# Shaping a minibinder against UPF0311 protein D3874_02860

The surface that the binder covers on the bacterial UPF0311 protein D3874_02860 is a largely nonpolar patch, formed by a short helix with neighboring strands and loops and edged with acidic side chains. The 68-residue minibinder lays its first two helices across it.

Target sequence: MPQLQSELLFTVFAGLAPPIDIGPSGAGHMLPVYVTGGSFTGPRLRGKVLPGGGDWLRLRADGSGAIDVRICLQTDDGATIFVSYGGRLVIPPEIFAQVMDFGAAQAVDPSRYYFRTNPLFETGSADYAWLNNVVAVGQGRIGDGGVTYEVFAIT

Starting binder: QKKEKELSQMYIFVKTVANEYLRNGLYEEADKLLTSFLKRIGEDGEYLFPDMLKDEDFFKYLKKKLKQ

A model of the two together, with the target as the first chain:
């Protein structure tokens, strides 16, 4: 049976502003969430999440979220990396309030909900150009005033 | 203060998703969500979120459930 191979690139925390409820428009239901900052740490790179990015989150008719994120990272040695990803956030309604309580949500076992993303990277930095050819998967959890992902390269 | 900001973020998500459930006829899901929200906020809900009882749609439904 084939096995997917992966290695950890970094763990990232992103702080989040309150969502902006656009309301149902006839074309969907947008619920943007802006990123206020953060940090990331991994074996080969580390640094900050720059403010100004966000999740152009779509709320779907079944209550699930379709994730659509753009953020910029800055490494400690000064490189900049653009990150783009989609994803899915599916939370059972019976624990929804607990998971969305960002101050206490870290107490909820992340296996009780589904939070997965597919990051791609762009950078002009020679030191990090290898990221331009990586497909990744993010494993997310909610808590501590934002979201945390373990980001794995598919190898 | 940080707790109050985080509870405000939760309220926005709860209101928005609950209203989406109601608009799409997912009443069992809305009821489960309402129950989880009431359990999370307890007696402090009206105290911490005085404006939630003025919101339409889901929170008119919530007010009816609270009176039962």
């Amino acid at each position: 049976m084939p096995q997917l191979q992966s290695e950890l690139l970094f763990t990232v925390f992103a702080g989040l502003a309150p969502p902006i409820d656009i309301g149902p428009s006839g074309a969907g239901h947008m619920l943007p969430v802006y990123v206020t900052g953060g940090s990331f740490t991994g074996p080969r790179l580390r640094g900050k999440v720059l403010p100004g990015g966000g999740d152009w989150l779509r709320l779907r008719a079944d209550g699930s979220g379709a994730i659509d994120v753009r953020i910029c990272l800055q490494t400690d040695d000064g490189a900049t990396i653009f990150v783009s990803y989609g994803g899915r956030l599916v939370i059972p309604p019976e624990i929804f309030a607990q998971v969305m309580d960002f101050g206490a949500a870290q107490a909820v076992d992340p296996s009780r909900y589904y939070f997965r993303t597919n990051p791609l990277f762009e950078t002009g930095s020679a030191d990090y150009a290898w990221l331009n050819n990586v497909v990744a998967v993010g494993q997310g959890r909610i808590g501590d005033g934002g979201v945390t992902y373990e980001v794995f390269a598919i190898t | 203060q940080k707790k109050e900001k985080e509870l405000s973020q939760m309220y926005i998500f709860v209101k928005t998703v609950a209203n989406e459930y109601l608009r799409n006829g997912l009443y069992e899901e809305a009821d489960k969500l309402l129950t989880s929200f009431l359990k999370r906020i307890g007696e402090d809900g009206e105290y911490l979120f005085p404006d939630m009882l003025k919101d339409e749609d889901f929170f008119k439904y919530l007010k009816k459930k609270l009176k039962q």

All structures here are computed models, and all binding outcomes are predictions rather than measurements. Each candidate makes changes to the best design so far and is compared with it.

## The first helix and its neighbors

The first candidate is Q9T+E20T. Binder Gln9 rests against target Pro18 and Phe102, while binder Glu20 touches target Leu59 and hydrogen-bonds to His29. In silico, the pair should raise affinity, and it is carried forward. Thr9 adds target Pro19, and Thr20 trades the hydrogen bond for contact with target Ala61. Compact side chains may suit these nonpolar spots better than long polar ones.

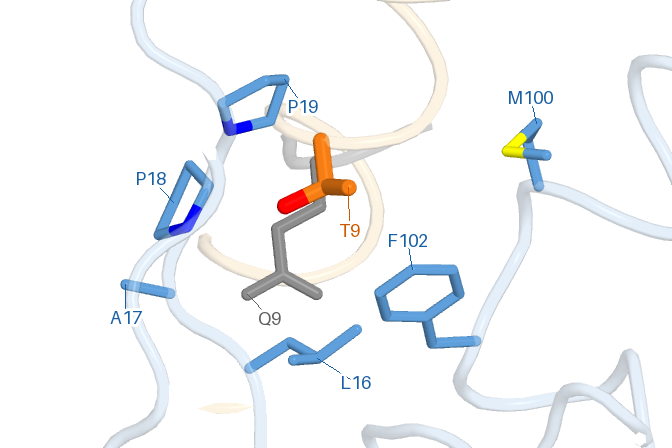
Q9T beside target Pro18, Pro19 and Phe102, with the old side chain gray, the new one orange and target residues blue. In every panel, a dashed line is a polar contact in that particular model; some don't hold up in repeat predictions, and the text doesn't count them.

In V17L+L26P+E29A, binder Val17 starts against target Leu59 and Phe96, loop residue Leu26 against target Asp62, and second-helix Glu29 against Pro93. Predicted binding moves downward, and the set is dropped. Leu17 reaches target Gly63, but Pro26 has no steady contact, and binder Thr16 loses its hydrogen bond to target Asp21. Extra bulk or a stiffer loop may shift how the binder sits.

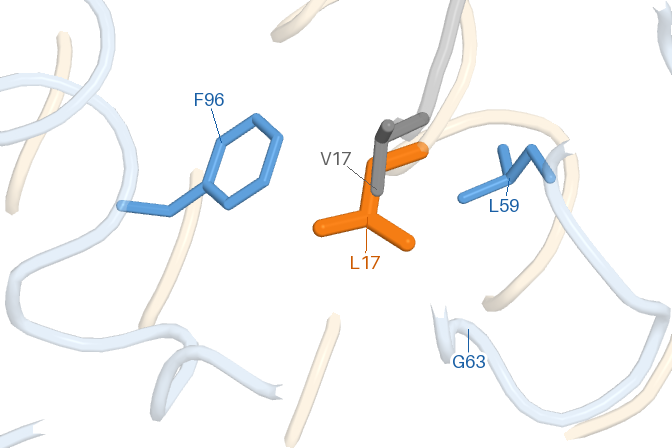
V17L with target Leu59, Gly63 and Phe96.

V14A+V17A+E29S+F37M revisits binder Val17 and Glu29, along with Val14, which lies on target Phe96 and Ala97, and Phe37, which meets Ala97. Checked in silico, it looks like a downgrade and is set aside. Ala14 and Met37 only graze the target, and Ala17 lets go of target Leu59. Thinner packing at several places together is a plausible cause.

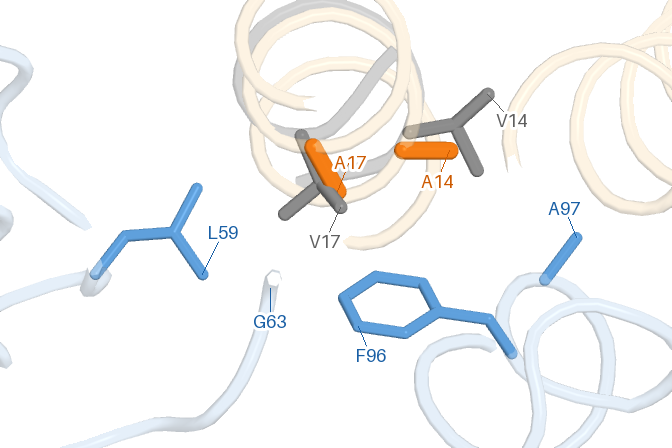
V17A and V14A with target Leu59, Phe96 and Ala97.

Next comes F13L+Y21F+R40D. Binder Phe13 sits among target Pro19, Leu31, Leu57, Phe96 and Met100. Binder Tyr21 touches target Gly63, and binder Arg40 forms a salt bridge with target Asp101. Per the model, the set probably impairs recognition, so it is not kept. Leu13 no longer reaches target Pro19 or Leu57, and Asp40 loses the bridge. These losses may outweigh the wider contact of Phe21.

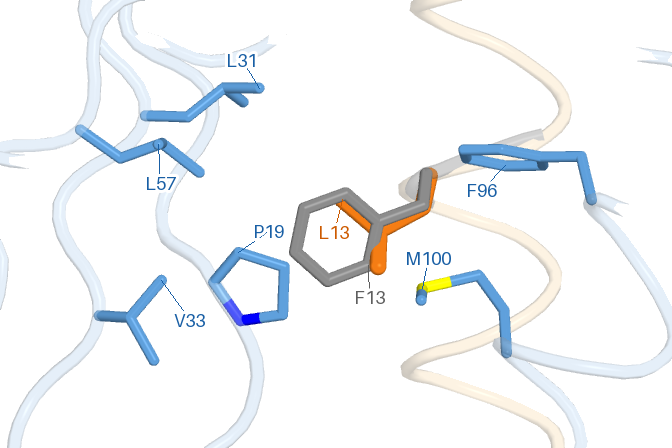
F13L among target Pro19, Leu31, Leu57, Phe96 and Met100.

K3R+F13Y+Y21F+F37Y swaps three of the binder's aromatic residues met above and replaces Lys3, which has no steady target contact. The modeled changes should raise affinity, and all are kept. Arg3 bridges to target Asp101, Phe21 adds target Asp62, and Tyr37 stays on Ala97. Tyr13 retains target Pro19 and gains Phe102, though it leaves Leu31 and Leu57. The new charge pair and a retained ring at position 13 may explain why Y21F fares differently in this company.

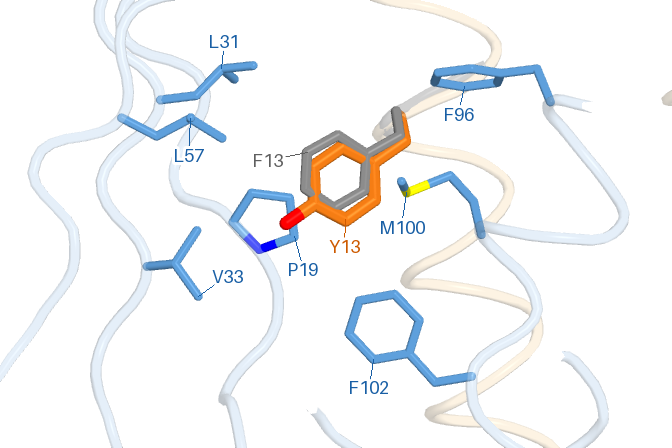
F13Y among target Pro19, Leu31, Phe96, Met100 and Phe102.

## Around target Ala97 and Asp101

M10F+L26A alters binder Met10, which nestles against target Ala97, Met100 and Asp101, and binder Leu26, now just brushing target Ala61 and Asp62. Predicted binding falls sharply, and the pair is discarded. The model cannot place the binder reliably, so there are no new contacts to read. A rigid ring may fit poorly where flexible methionine lies.

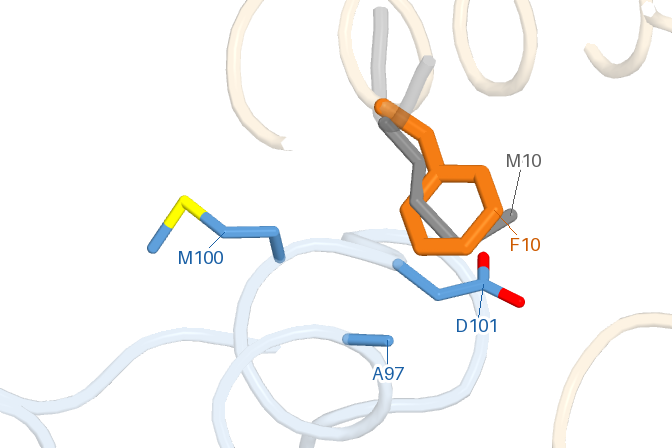
M10F with target Ala97, Met100 and Asp101.

M10V+K32H changes the same methionine together with binder Lys32, which lies along target Pro93 and Glu94. In silico, this looks like a major downgrade, and it is dropped. His32 keeps both neighbors, but Val10 falls short of target Met100, and binder Ser36 loses a hydrogen bond to the target's Ala97 backbone. Position 10 may need reach as well as flexibility.

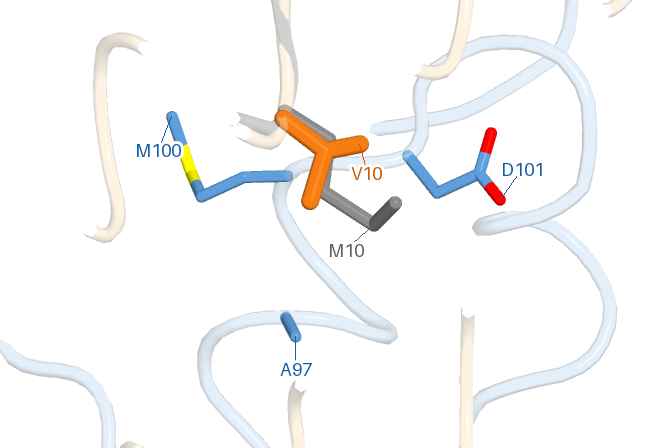
M10V with target Ala97, Met100 and Asp101.

In E6R+L33M, binder Glu6 starts against target Gly103, near the like charge of Asp101, and binder Leu33 starts on target Phe96. The model suggests impaired recognition, and neither change is kept. Arg6 bridges to Asp101 and Met33 adds target Pro93, but binder Arg3 loses its own bridge and the hydrogen bonds of binder Ser36 rearrange. The new salt bridge appears merely to replace an existing one.

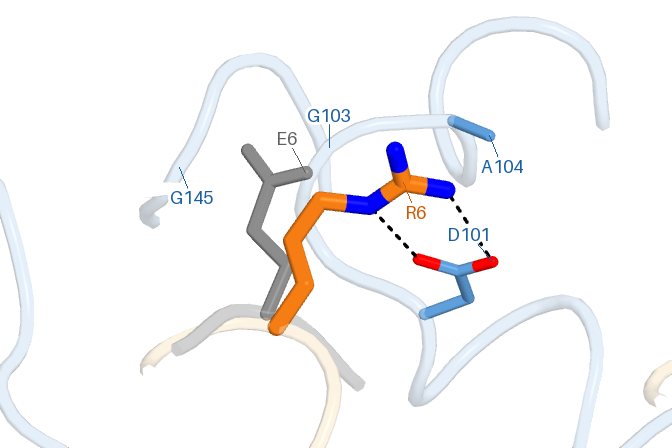
E6R near target Asp101, Gly103 and Ala104.

R3Y+V14A+R23W+K32R involves binder Arg3, the partner of target Asp101, and Val14, on target Phe96 and Ala97. Binder Arg23 skims target Pro24, and binder Lys32 flanks target Pro93 and Glu94. In silico, the set should lower affinity greatly, and it is rejected. No dependable complex emerges, though removing a salt bridge and central packing together could be responsible.

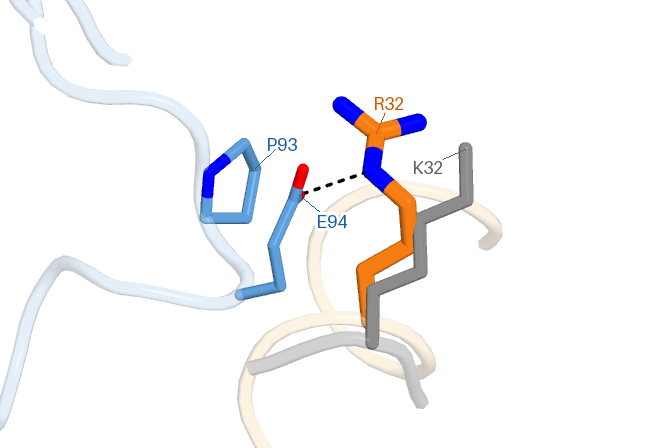
K32R beside target Pro93 and Glu94.

L26K+E29D+R40I+I41M spans the binder's loop and second helix. Leu26 lightly touches target Ala61 and Asp62, and Glu29 meets target Pro93. Arg40 lies on target Ala97 and Gln98 while bridging to Asp101, and Ile41 has no steady contact. The predicted direction for binding is upward, making this the best design so far.

Ile40 keeps the packing without the bridge, Lys26 settles on target Asp62, and Asp29 stays on Pro93. Binder Ser36 gains contact with target Ile95 and a backbone hydrogen bond to Gln98. The helix may sit more snugly, with any contribution from Met41 probably indirect.

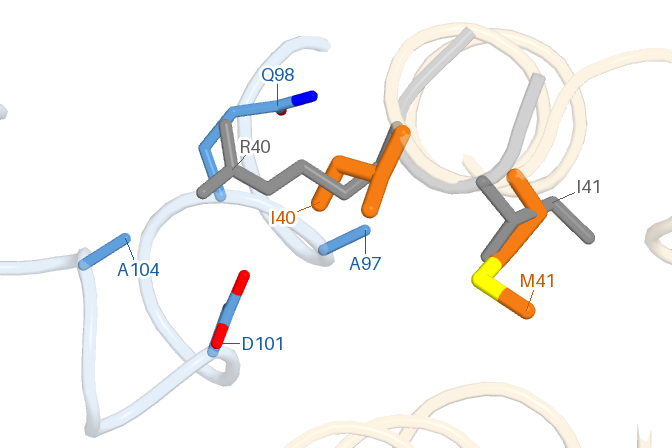
R40I and I41M near target Ala97, Gln98 and Asp101.

## Around target Pro93 and Phe96

V14L+V17P+R23G+Y37Q replaces both binder valines that touch target Phe96, plus Arg23 and Tyr37, which graze target Pro24 and Ala97 respectively. The computed result looks like a severe downgrade, and the set is dropped. The binder's placement is uncertain. Proline breaks helical hydrogen bonding and glycine loosens helices, so the first helix itself may suffer.

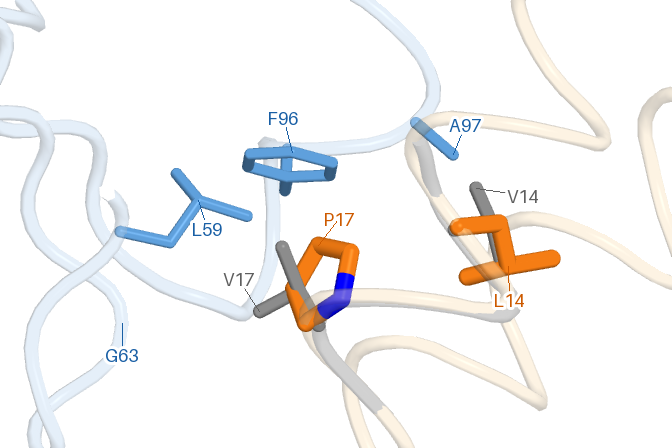
V17P and V14L with target Leu59, Phe96 and Ala97.

V17A+L33V+S36G shortens binder Val17 and Leu33, both on target Phe96, and Ser36, which hydrogen-bonds to the target backbone at Pro93 and Ala97. Per the model, recognition probably stays about the same, and the best design so far stands. Ala17 loses target Leu59 and Gly36 loses the hydrogen bonds, while Val33 gains target Pro93 and binder Thr16 picks up Leu59. The gains and losses may cancel.

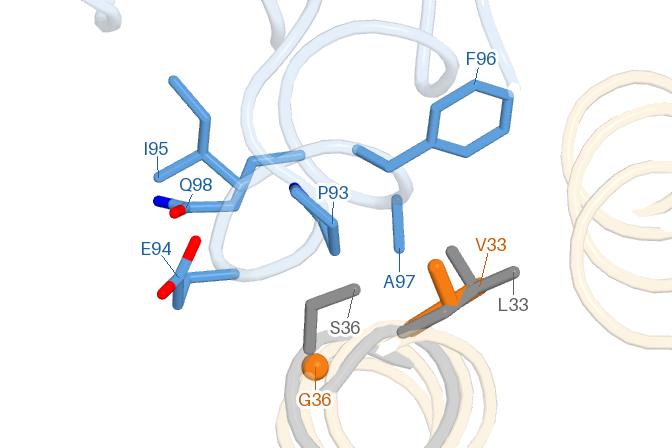
S36G and L33V along target Pro93 to Gln98.

In D29P+K32T+Y37L, binder Asp29 and Lys32 start on target Pro93, with Lys32 also salt-bridged to Glu94, while binder Tyr37 skims target Ala97. In silico, these changes should lower affinity, and they are left behind. Thr32 cannot form the bridge, Pro29 and Leu37 make only faint contact, and binder Ser36 loses target Ile95 and Gln98. The second helix seems to loosen its hold.

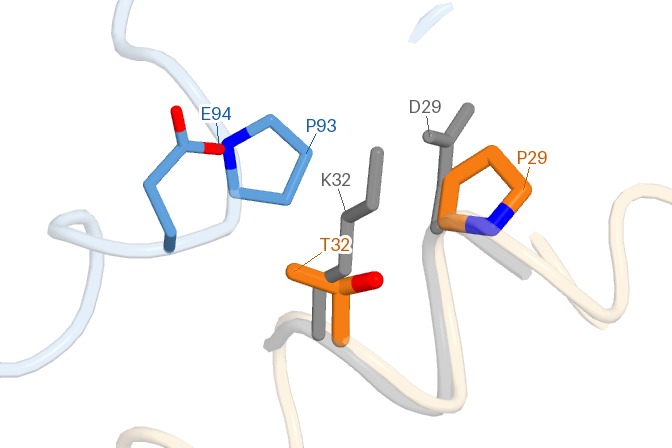
K32T and D29P beside target Pro93 and Glu94.

V14K+N24R+L33F changes binder Val14 and Leu33, both against target Phe96, and Asn24, at the fringe of target Ala61. Predicted binding heads steeply downward, and the set is discarded. The model yields no trustworthy arrangement, but a buried charge and a larger ring could each disrupt the nonpolar packing around Phe96.

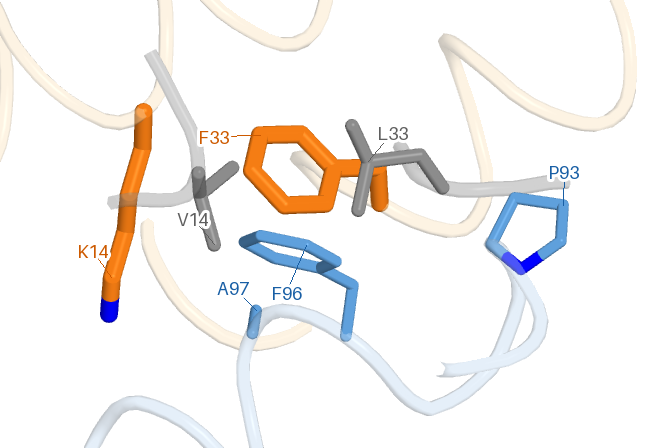
L33F and V14K with target Pro93, Phe96 and Ala97.

## From target Pro19 across the patch

M10N+I12V alters binder Met10, still on target Ala97, Met100 and Asp101, and binder Ile12, which touches target Pro19. Checked in silico, it looks like a large downgrade and is not kept. Without a reliable complex, contacts cannot explain this, but short, polar asparagine is probably a poor substitute for methionine's nonpolar reach.

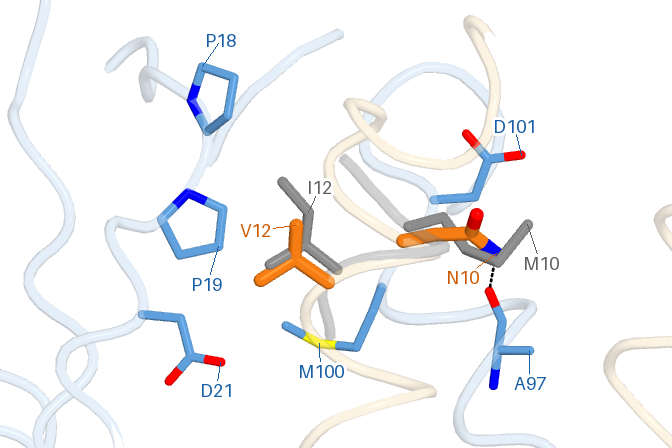
M10N and I12V with target Pro19, Ala97, Met100 and Asp101.

I12T+N19L+L33V changes binder Ile12 on target Pro19, binder Asn19 with no steady contact, and binder Leu33 on target Phe96. Per the model, it probably enhances recognition, and it is carried forward. Thr12 keeps Pro19, Val33 adds target Pro93, and binder Leu19 stays off the interface. Binder Thr16 gains target Leu59 while losing its hydrogen bond to Asp21. Both gains also appear in the earlier candidate containing L33V, hinting that valine lets the helices settle differently.

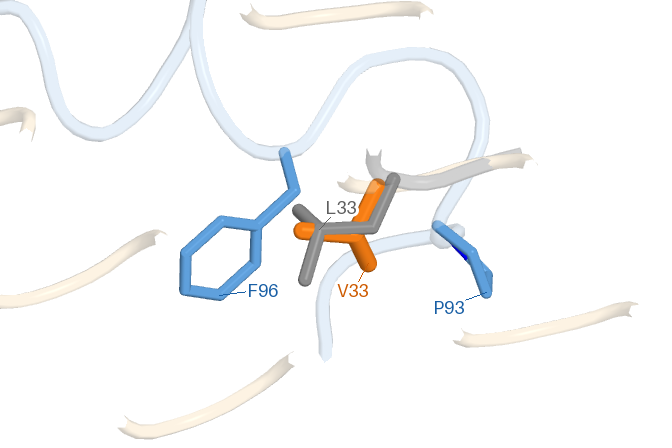
L33V with target Pro93 and Phe96.

## The whole interface

That candidate is the best overall and is predicted to bind far better than the start. It carries K3R+Q9T+I12T+F13Y+N19L+E20T+Y21F+L26K+E29D+L33V+F37Y+R40I+I41M.

Final binder: QKREKELSTMYTYVKTVALTFLRNGKYEDADKVLTSYLKIMGEDGEYLFPDMLKDEDFFKYLKKKLKQ

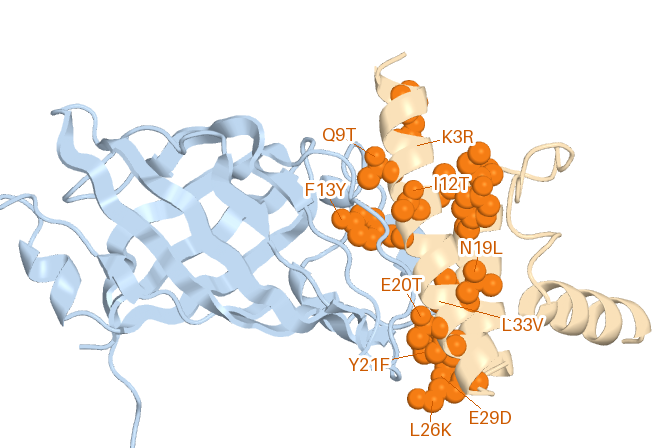
The final complex, with the target pale blue, the binder pale orange and side chains that differ from the start as orange spheres.

Because the changes come in groups, preferences at single positions remain inferences. The predictions favor a nonpolar center on the binder: flexible Met10 against target Ala97 and Met100, an aromatic ring at position 13 spanning target Pro19 to Phe96, and compact valines at 14, 17 and 33 around Phe96. Binder Thr16, Thr20 and Phe21 extend the contact over target Leu59 to Gly63, and binder Ile40 covers target Ala97 and Gln98.

At the rim, they favor binder Arg3 and Lys32 opposite target Asp101 and Glu94, with small, polar Ser36 bonding to the target backbone. Hydrogen bonds to target Asp21 and His29 appear dispensable. The predictions argue against replacing binder Met10, Val14 or Lys32, crowding target Phe96 with bulk or charge, adding an arginine that competes for Asp101, and putting proline in either contacting helix.